User: A lysine sits midway along a surface strand of my target, a bacterial dinitrogenase iron-molybdenum cofactor biosynthesis domain-containing protein. How does this 67-residue minibinder meet it?

Target: MKIAIPVAEGKLSEHFGHCVTFAVVTVDNGKISKQEILTPPPHAPGVIPNWIADLDCTDVLAGGMGEGARSMLRQHGVTVICGAPQETPETLVDLYLRGKLVDAGNGCGHSHHHGDSHGCGTH

Starting binder: LPLTLAEFRAMAEREAERERRRYKAKEPPRRLPPVRDAQGRVKAFVFEMRDGHGRPVRIQYFNPNDQ

This is the structural model for those sequences.
Amino acid sequence: MKIAIPVAEGKLSEHFGHCVTFAVVTVDNGKISKQEILTPPPHAPGVIPNWIADLDCTDVLAGGMGEGARSMLRQHGVTVICGAPQETPETLVDLYLRGKLVDAGNGCGHSHHHGDSHGCGTH
Amino acid sequence: LPLTLAEFRAMAEREAERERRRYKAKEPPRRLPPVRDAQGRVKAFVFEMRDGHGRPVRIQYFNPNDQ
């Protein structure tokens, strides 16, 4: 199991592709064995979902995510949880493995915090 | 069959060198100060490198004996 999480300031970011790093957490035998902090390629349509799939990630835990990105991840067979709380990757993975994270599919793509800035995330 | 600290360190170093090839880093991984628990035991060994595009990669290998 390999879980990708967008991160800002050491915690889950509400943004999926702008001004974030990704924590990639490897889980073996129900335990975290490795965590990688990676800088994604520059944001463009489809680039981040394809990059996540190329890392052999099986799951994504995110705050907000556009429907296009969600669809692309699903097409790669990646499980997507949106609406995850702004916690550390270690906390989020623990919650996820315990079945405590619920995909907020009904509201995930309707973030009231619009990413209207073209610069690094202020929203 | 718990790993000793030396076995854990050696495993982490081998894995970090494997990731160097995966990420096409030009320089060897740099070992950073480890993460320790409240008892001072090493929770994770930490490495840093730059991938083939110069982008930073930081990797933590957790002690397999931790629960």

Advisor: All structures and outcomes here are computed, not measured in an experiment. That lysine, target Lys34, forms a salt bridge with Glu19 on the binder's first helix and touches Ile59, Tyr61 and Phe62 on its second strand. This strand pairs, backbone to backbone, with target Ser33, Gln35 and Ile37. Each variant edits the best binder so far, called the reference, and is compared with it.

User: What do I59P and F62Y do, both on that strand?

Advisor: Predicted affinity falls sharply, so the reference stays. Ile59 rests against target Lys34 and Glu36, which proline only grazes. Tyr62 adds hydrogen bonds to target Gln35 and Glu90, but binder Arg22, Tyr23 and Arg55 lose contacts. Proline fits strands poorly, making it the likelier cause.

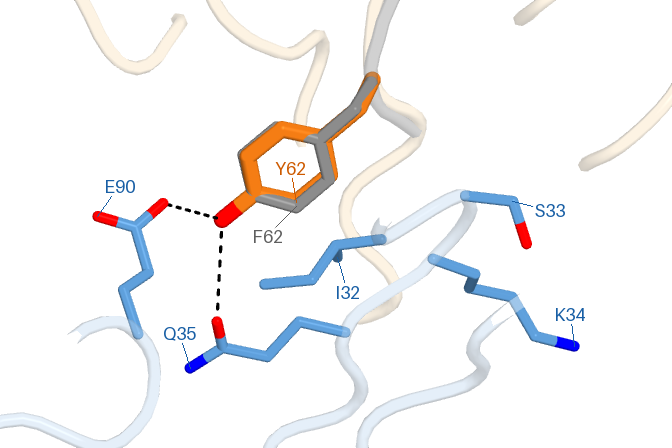
F62Y beside target Ile32 through Gln35 and Glu90, with the old side chain gray, the new one orange and target residues blue. Each close-up shows one of several predicted models, with close polar atoms joined by dashes; the discussion ignores those that don't recur across predictions.

User: And F62Y with the loop edit R31L?

Advisor: This pair is favored by the calculation and becomes the reference. Tyr62 keeps phenylalanine's packing along target Ile32 through Gln35 while its hydroxyl bonds to target Gln35 and Glu90. Neither arginine nor leucine at binder position 31 holds a target contact. The new bonds may help, but neither edit can take the credit alone.

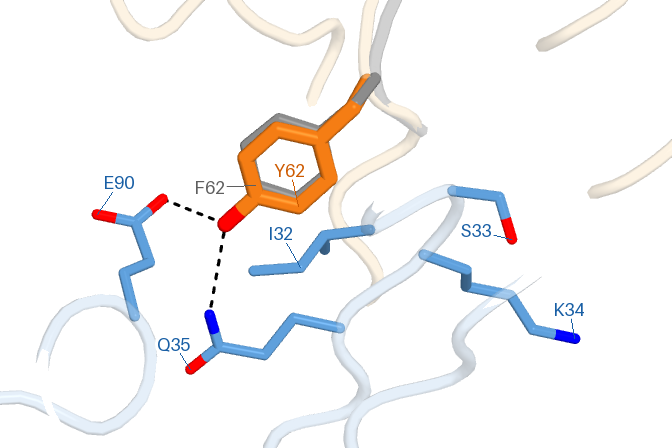
F62Y against target Ile32, Ser33, Lys34, Gln35 and Glu90.

User: What about R22H in the first helix, with I59W?

Advisor: The combination is predicted to be very harmful and is dropped. Arg22 forms a salt bridge with target Glu36 and a hydrogen bond to the backbone of target Leu55; the shorter histidine keeps neither. Trp59 still touches target Glu36 but gives up target Lys34. Either loss could matter.

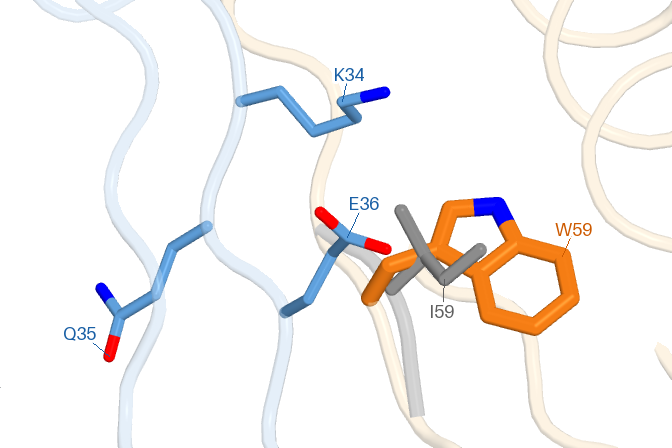
I59W near target Lys34, Gln35 and Glu36.

User: How does Y23R, also in that helix, fare with Y62W?

Advisor: The calculation strongly disfavors it. Arg23 trades tyrosine's hydrogen bond to target Glu36 for a salt bridge, but loses the packing against target Leu38. Trp62 lacks the hydrogen bonds to target Gln35 and Glu90, and the salt bridges of binder Glu19 and Arg22 disappear. The new charge pair apparently cannot compensate.

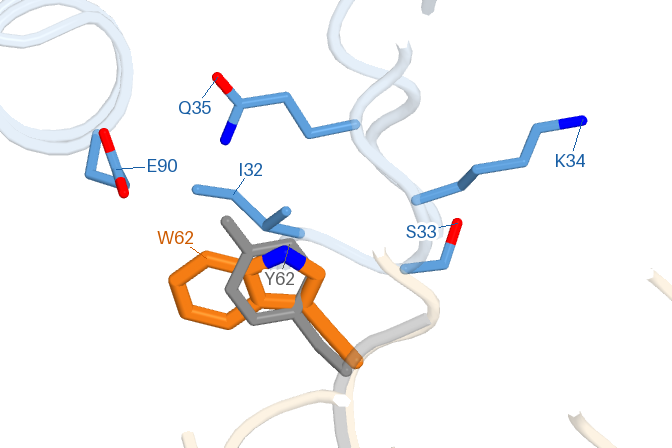
Y62W beside target Ile32 through Gln35 and Glu90.

User: What does the strand edit V57F do alone?

Advisor: Predicted affinity falls, and valine stays. Both side chains lie against target Leu38, but with Phe57 present, binder Tyr23 loses that leucine and binder Arg22 loses its bonds to target Glu36 and Leu55. The larger ring probably crowds the neighbouring helix.

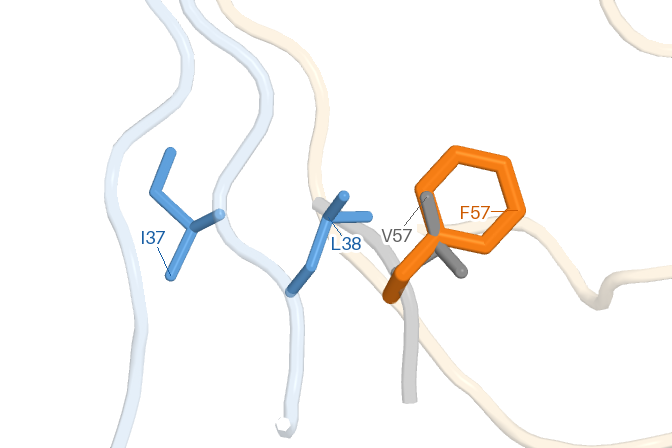
V57F next to target Ile37 and Leu38.

User: And Y23E with the strand edit P56R?

Advisor: Together they are predicted to be very harmful. Glu23 loses tyrosine's contacts with target Glu36 and Leu38, and the helix again loses its salt bridges. An acid plausibly suits neither a nearby glutamate nor a greasy leucine. Binder position 56 only brushes the target either way, though replacing its proline may contribute.

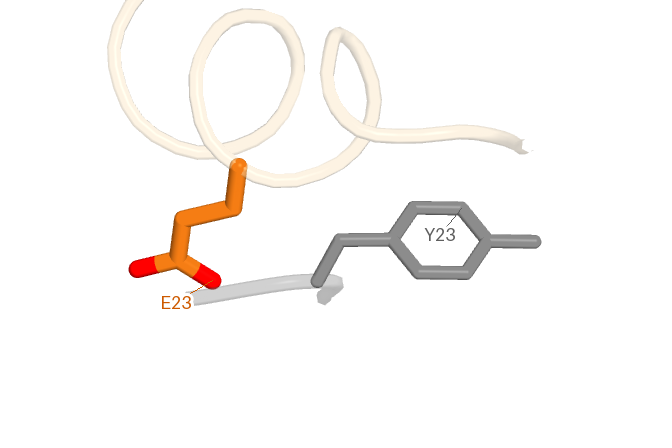
Y23E, with the old binder laid onto the new pose and no target residue close enough to draw.

User: What happens with R22T and I59K?

Advisor: There is a large fall in predicted affinity. Thr22 loses all of arginine's contacts. Lys59 gains a salt bridge with target Glu36 but brings positive charge close to target Lys34, and binder Tyr23 lets go of target Glu36 and Leu38. Isoleucine may fit better because it can pack between opposite charges without repelling either.

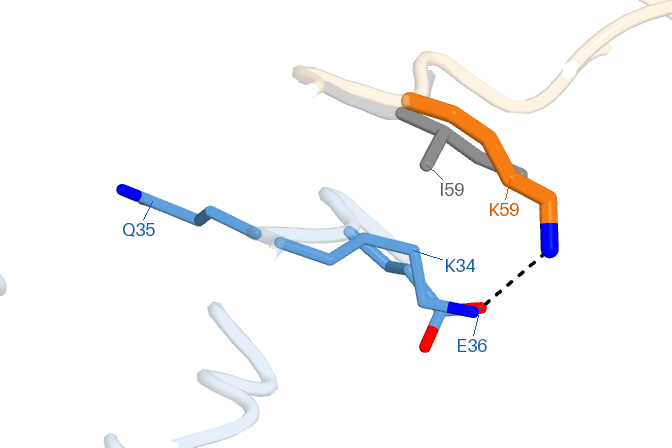
I59K beside target Lys34, Gln35 and Glu36.

User: How about I59V with Q67H, at the binder's tail end?

Advisor: The variant is disfavored by the calculation. Val59 retains the contacts with target Lys34 and Glu36, with one carbon fewer to bury. His67 loses glutamine's packing against target Lys31 and its hydrogen bonds to target Lys31 and Ile32. Thinner packing, a detached tail or both could be responsible.

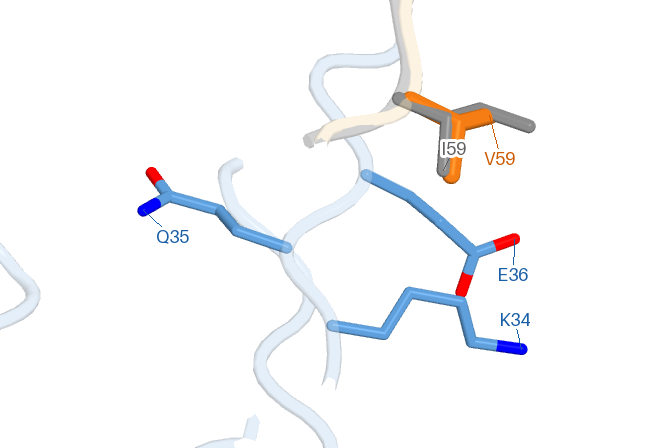
I59V against target Lys34, Gln35 and Glu36.

User: What does H53K do, in the loop before the second strand?

Advisor: It is predicted to be harmless, but brings no gain and is not kept. Neither side chain has a lasting target contact. Nearby, binder Arg55 slips off target Pro41, seemingly at little cost.

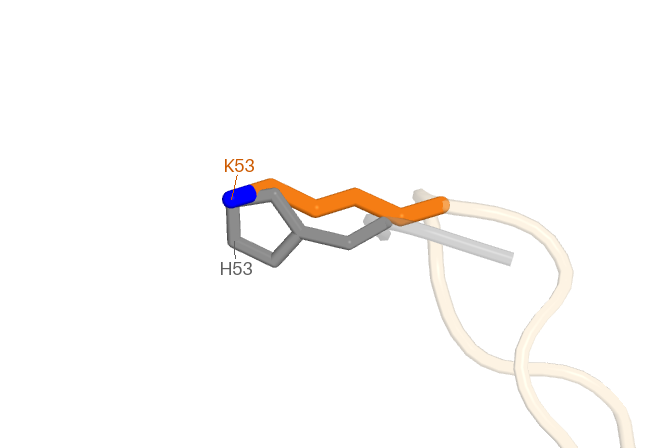
H53K, with no target residue near enough to show.

User: And R55K with Y61R, both on the strand?

Advisor: Predicted affinity is about level, so the reference stands. Lys55 keeps target Thr39 but loses target Pro41, and binder Arg22 loses its bond to target Leu55. Arg61 lies against target Lys34 as tyrosine does, despite the like charge; its hydrocarbon stem may stand in for the ring.

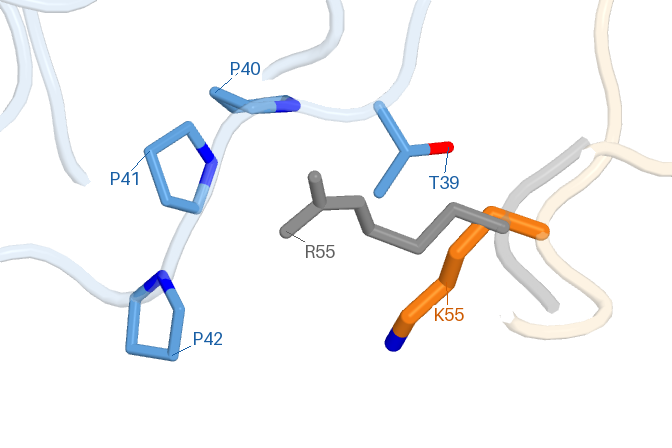
R55K beside target Thr39, Pro40, Pro41 and Pro42.

User: What comes of Y23F with the strand edit Q60S?

Advisor: Predicted affinity rises, and both edits enter the reference. Phe23 gives up the hydrogen bond to target Glu36 but stays against target Leu38, suggesting that the ring matters more than the hydroxyl. Ser60 preserves the backbone bond to target Gln35. Binder Arg22 sheds a close approach to the like-charged target Lys2, along with its bond to target Leu55. These contacts do not settle which edit helps.

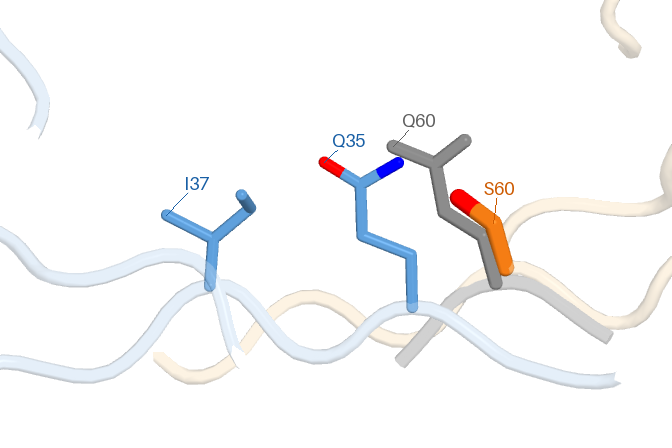
Q60S near target Gln35 and Ile37.

User: What about I59V together with S60A?

Advisor: That variant is strongly disfavored by the calculation. Val59 still meets target Lys34 and Glu36, and Ala60 still pairs with target Gln35, so the contacts do not explain the drop. Both variants containing valine here do worse, which hints that isoleucine's extra carbon matters, although each carries a second edit.

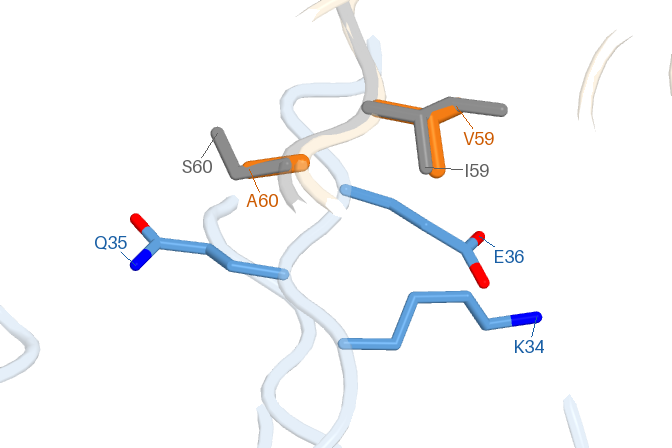
I59V and S60A alongside target Lys34, Gln35 and Glu36.

User: How does D66W fare, in the tail loop?

Advisor: The calculation is essentially indifferent, and Asp66 stays. Aspartate only skims target Lys31, and tryptophan finds no stable contact, so its large surface appears to go unused.

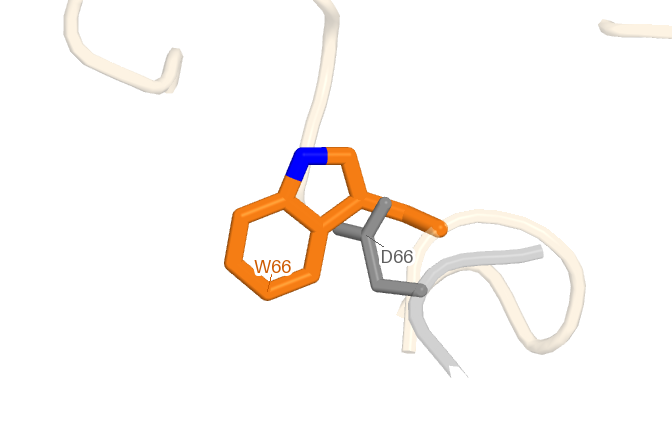
D66W, with no target residue within drawing range.

User: And D66G at the same position?

Advisor: This edit is predicted to be harmful. The light touch on target Lys31 disappears, but it does with tryptophan too, so that is an unlikely explanation. Glycine may instead make the tail too flexible.

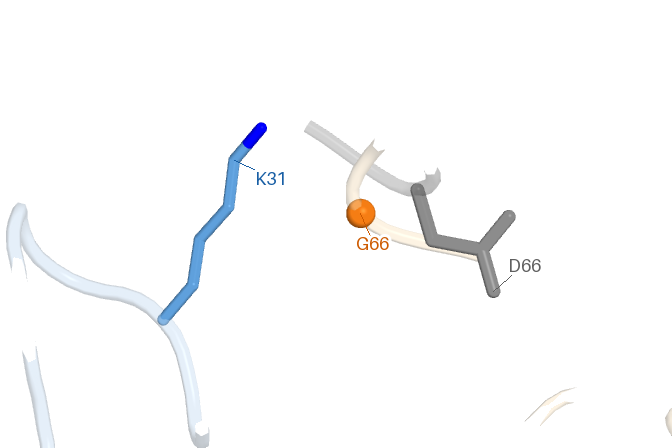
D66G near target Lys31.

User: What does E19D do, back on the first helix?

Advisor: It is predicted to be helpful and joins the reference. Asp19 keeps the salt bridge with target Lys34 and remains near the like-charged target Glu36. Binder Phe23 gains packing against target Glu36, and binder Arg55 regains target Pro41, while binder Tyr62 loses packing against target Glu90 and binder Arg22 nears target Lys2 again. The shorter acid may let the helix settle more snugly.

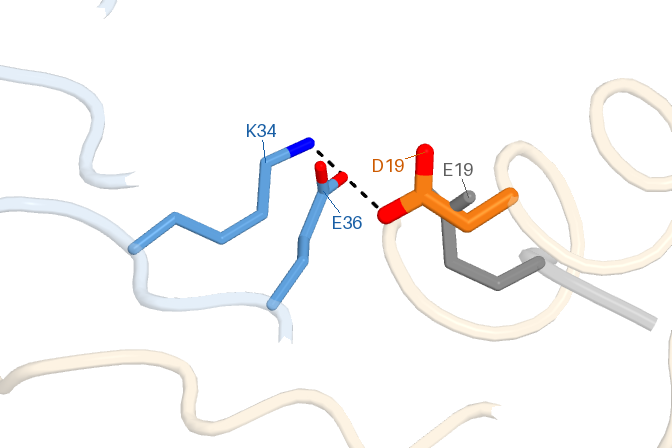
E19D beside target Lys34 and Glu36.

User: How about the strand edit R58S with D66V?

Advisor: Predicted affinity hardly moves, and neither edit is kept. Ser58 maintains the bond to target Ile37, which runs through the backbone and needs no long side chain. Val66 leaves target Lys31, and binder Tyr62 loses its hydrogen bonds to target Gln35 and Glu90 without evident penalty.

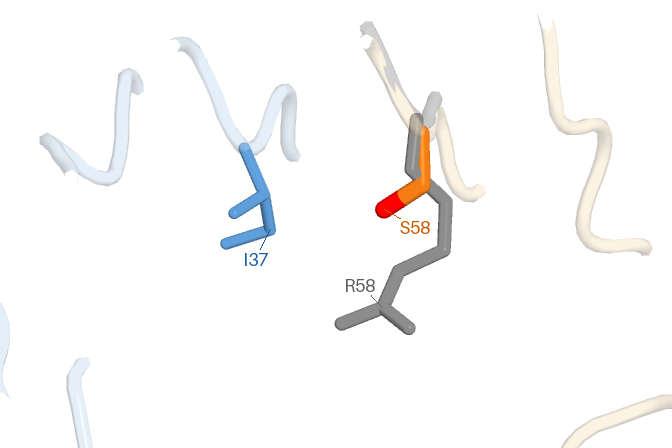
R58S next to target Ile37.

User: What happens with Y62F alone?

Advisor: It is predicted to be harmless, with no advantage, so tyrosine remains. Phenylalanine keeps the packing along target Ile32 through Lys34 and the backbone bond to target Ser33, while losing the bonds to target Gln35 and Glu90. The hydroxyl seems dispensable here, which cautions against crediting it for the earlier gain alongside R31L.

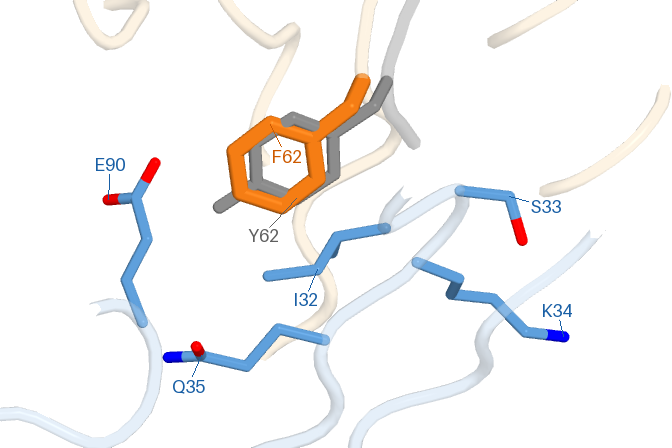
Y62F against target Ile32 through Gln35 and Glu90.

User: And D66E?

Advisor: The edit is neutral in the calculation, leaving the reference unchanged. Glutamate keeps the charge but loses the faint contact with target Lys31, and binder Pro56 loses a backbone hydrogen bond to target Thr39. Neither appears essential.

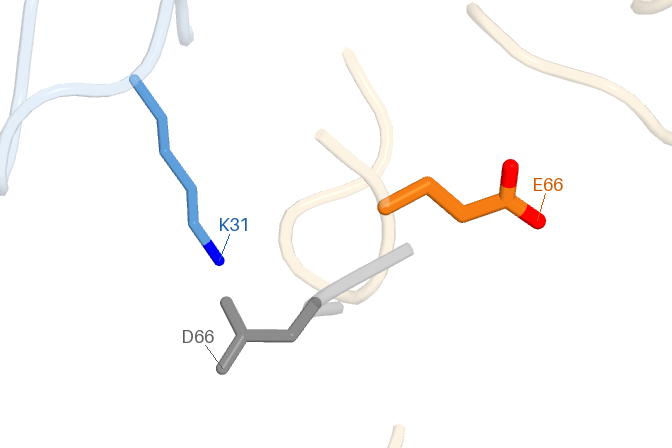
D66E near target Lys31.

User: Which design is best overall?

Advisor: The one carrying E19D, Y23F, R31L, Q60S and F62Y. Its predicted affinity is far above that of the start, and its interface is modelled with confidence.

Best binder: LPLTLAEFRAMAEREAERDRRRFKAKEPPRLLPPVRDAQGRVKAFVFEMRDGHGRPVRISYYNPNDQ

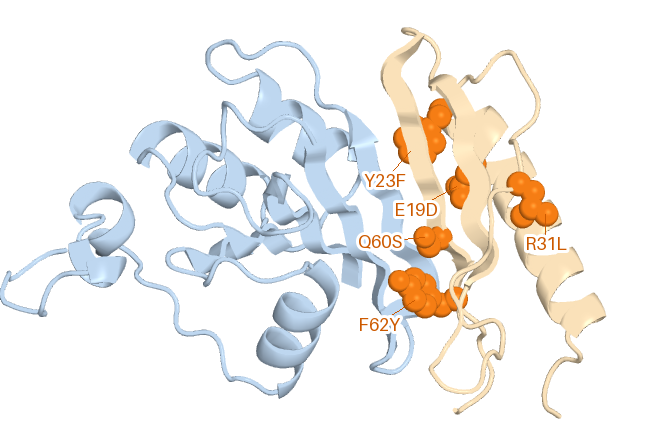
The whole final complex, with the target pale blue, the binder pale orange and side chains that differ from the start as orange spheres.

User: So what does this target want from a binder?

Advisor: The predictions favor a strand whose positions 58, 60 and 62 pair through the backbone with target Ile37, Gln35 and Ser33. Serine suffices at 58 and 60. For packing, they favor a compact valine at 57 against target Leu38, isoleucine at 59 across target Lys34 and Glu36, and tyrosine or phenylalanine at 62. On the helix, they favor a short acid at 19 for target Lys34, arginine at 22 for target Glu36, and an aromatic ring at 23 over target Leu38. Binder positions 53, 55, 61 and 66 appear more tolerant.

The calculation disfavors a bulky ring at 57 and glycine at 66. It also disfavors variants that replace Ile59, shorten Arg22 or put a charge at 23, though those lessons rest on paired edits. Overall, it favors keeping helix and strand packed together on the target over adding a salt bridge at the expense of that fit.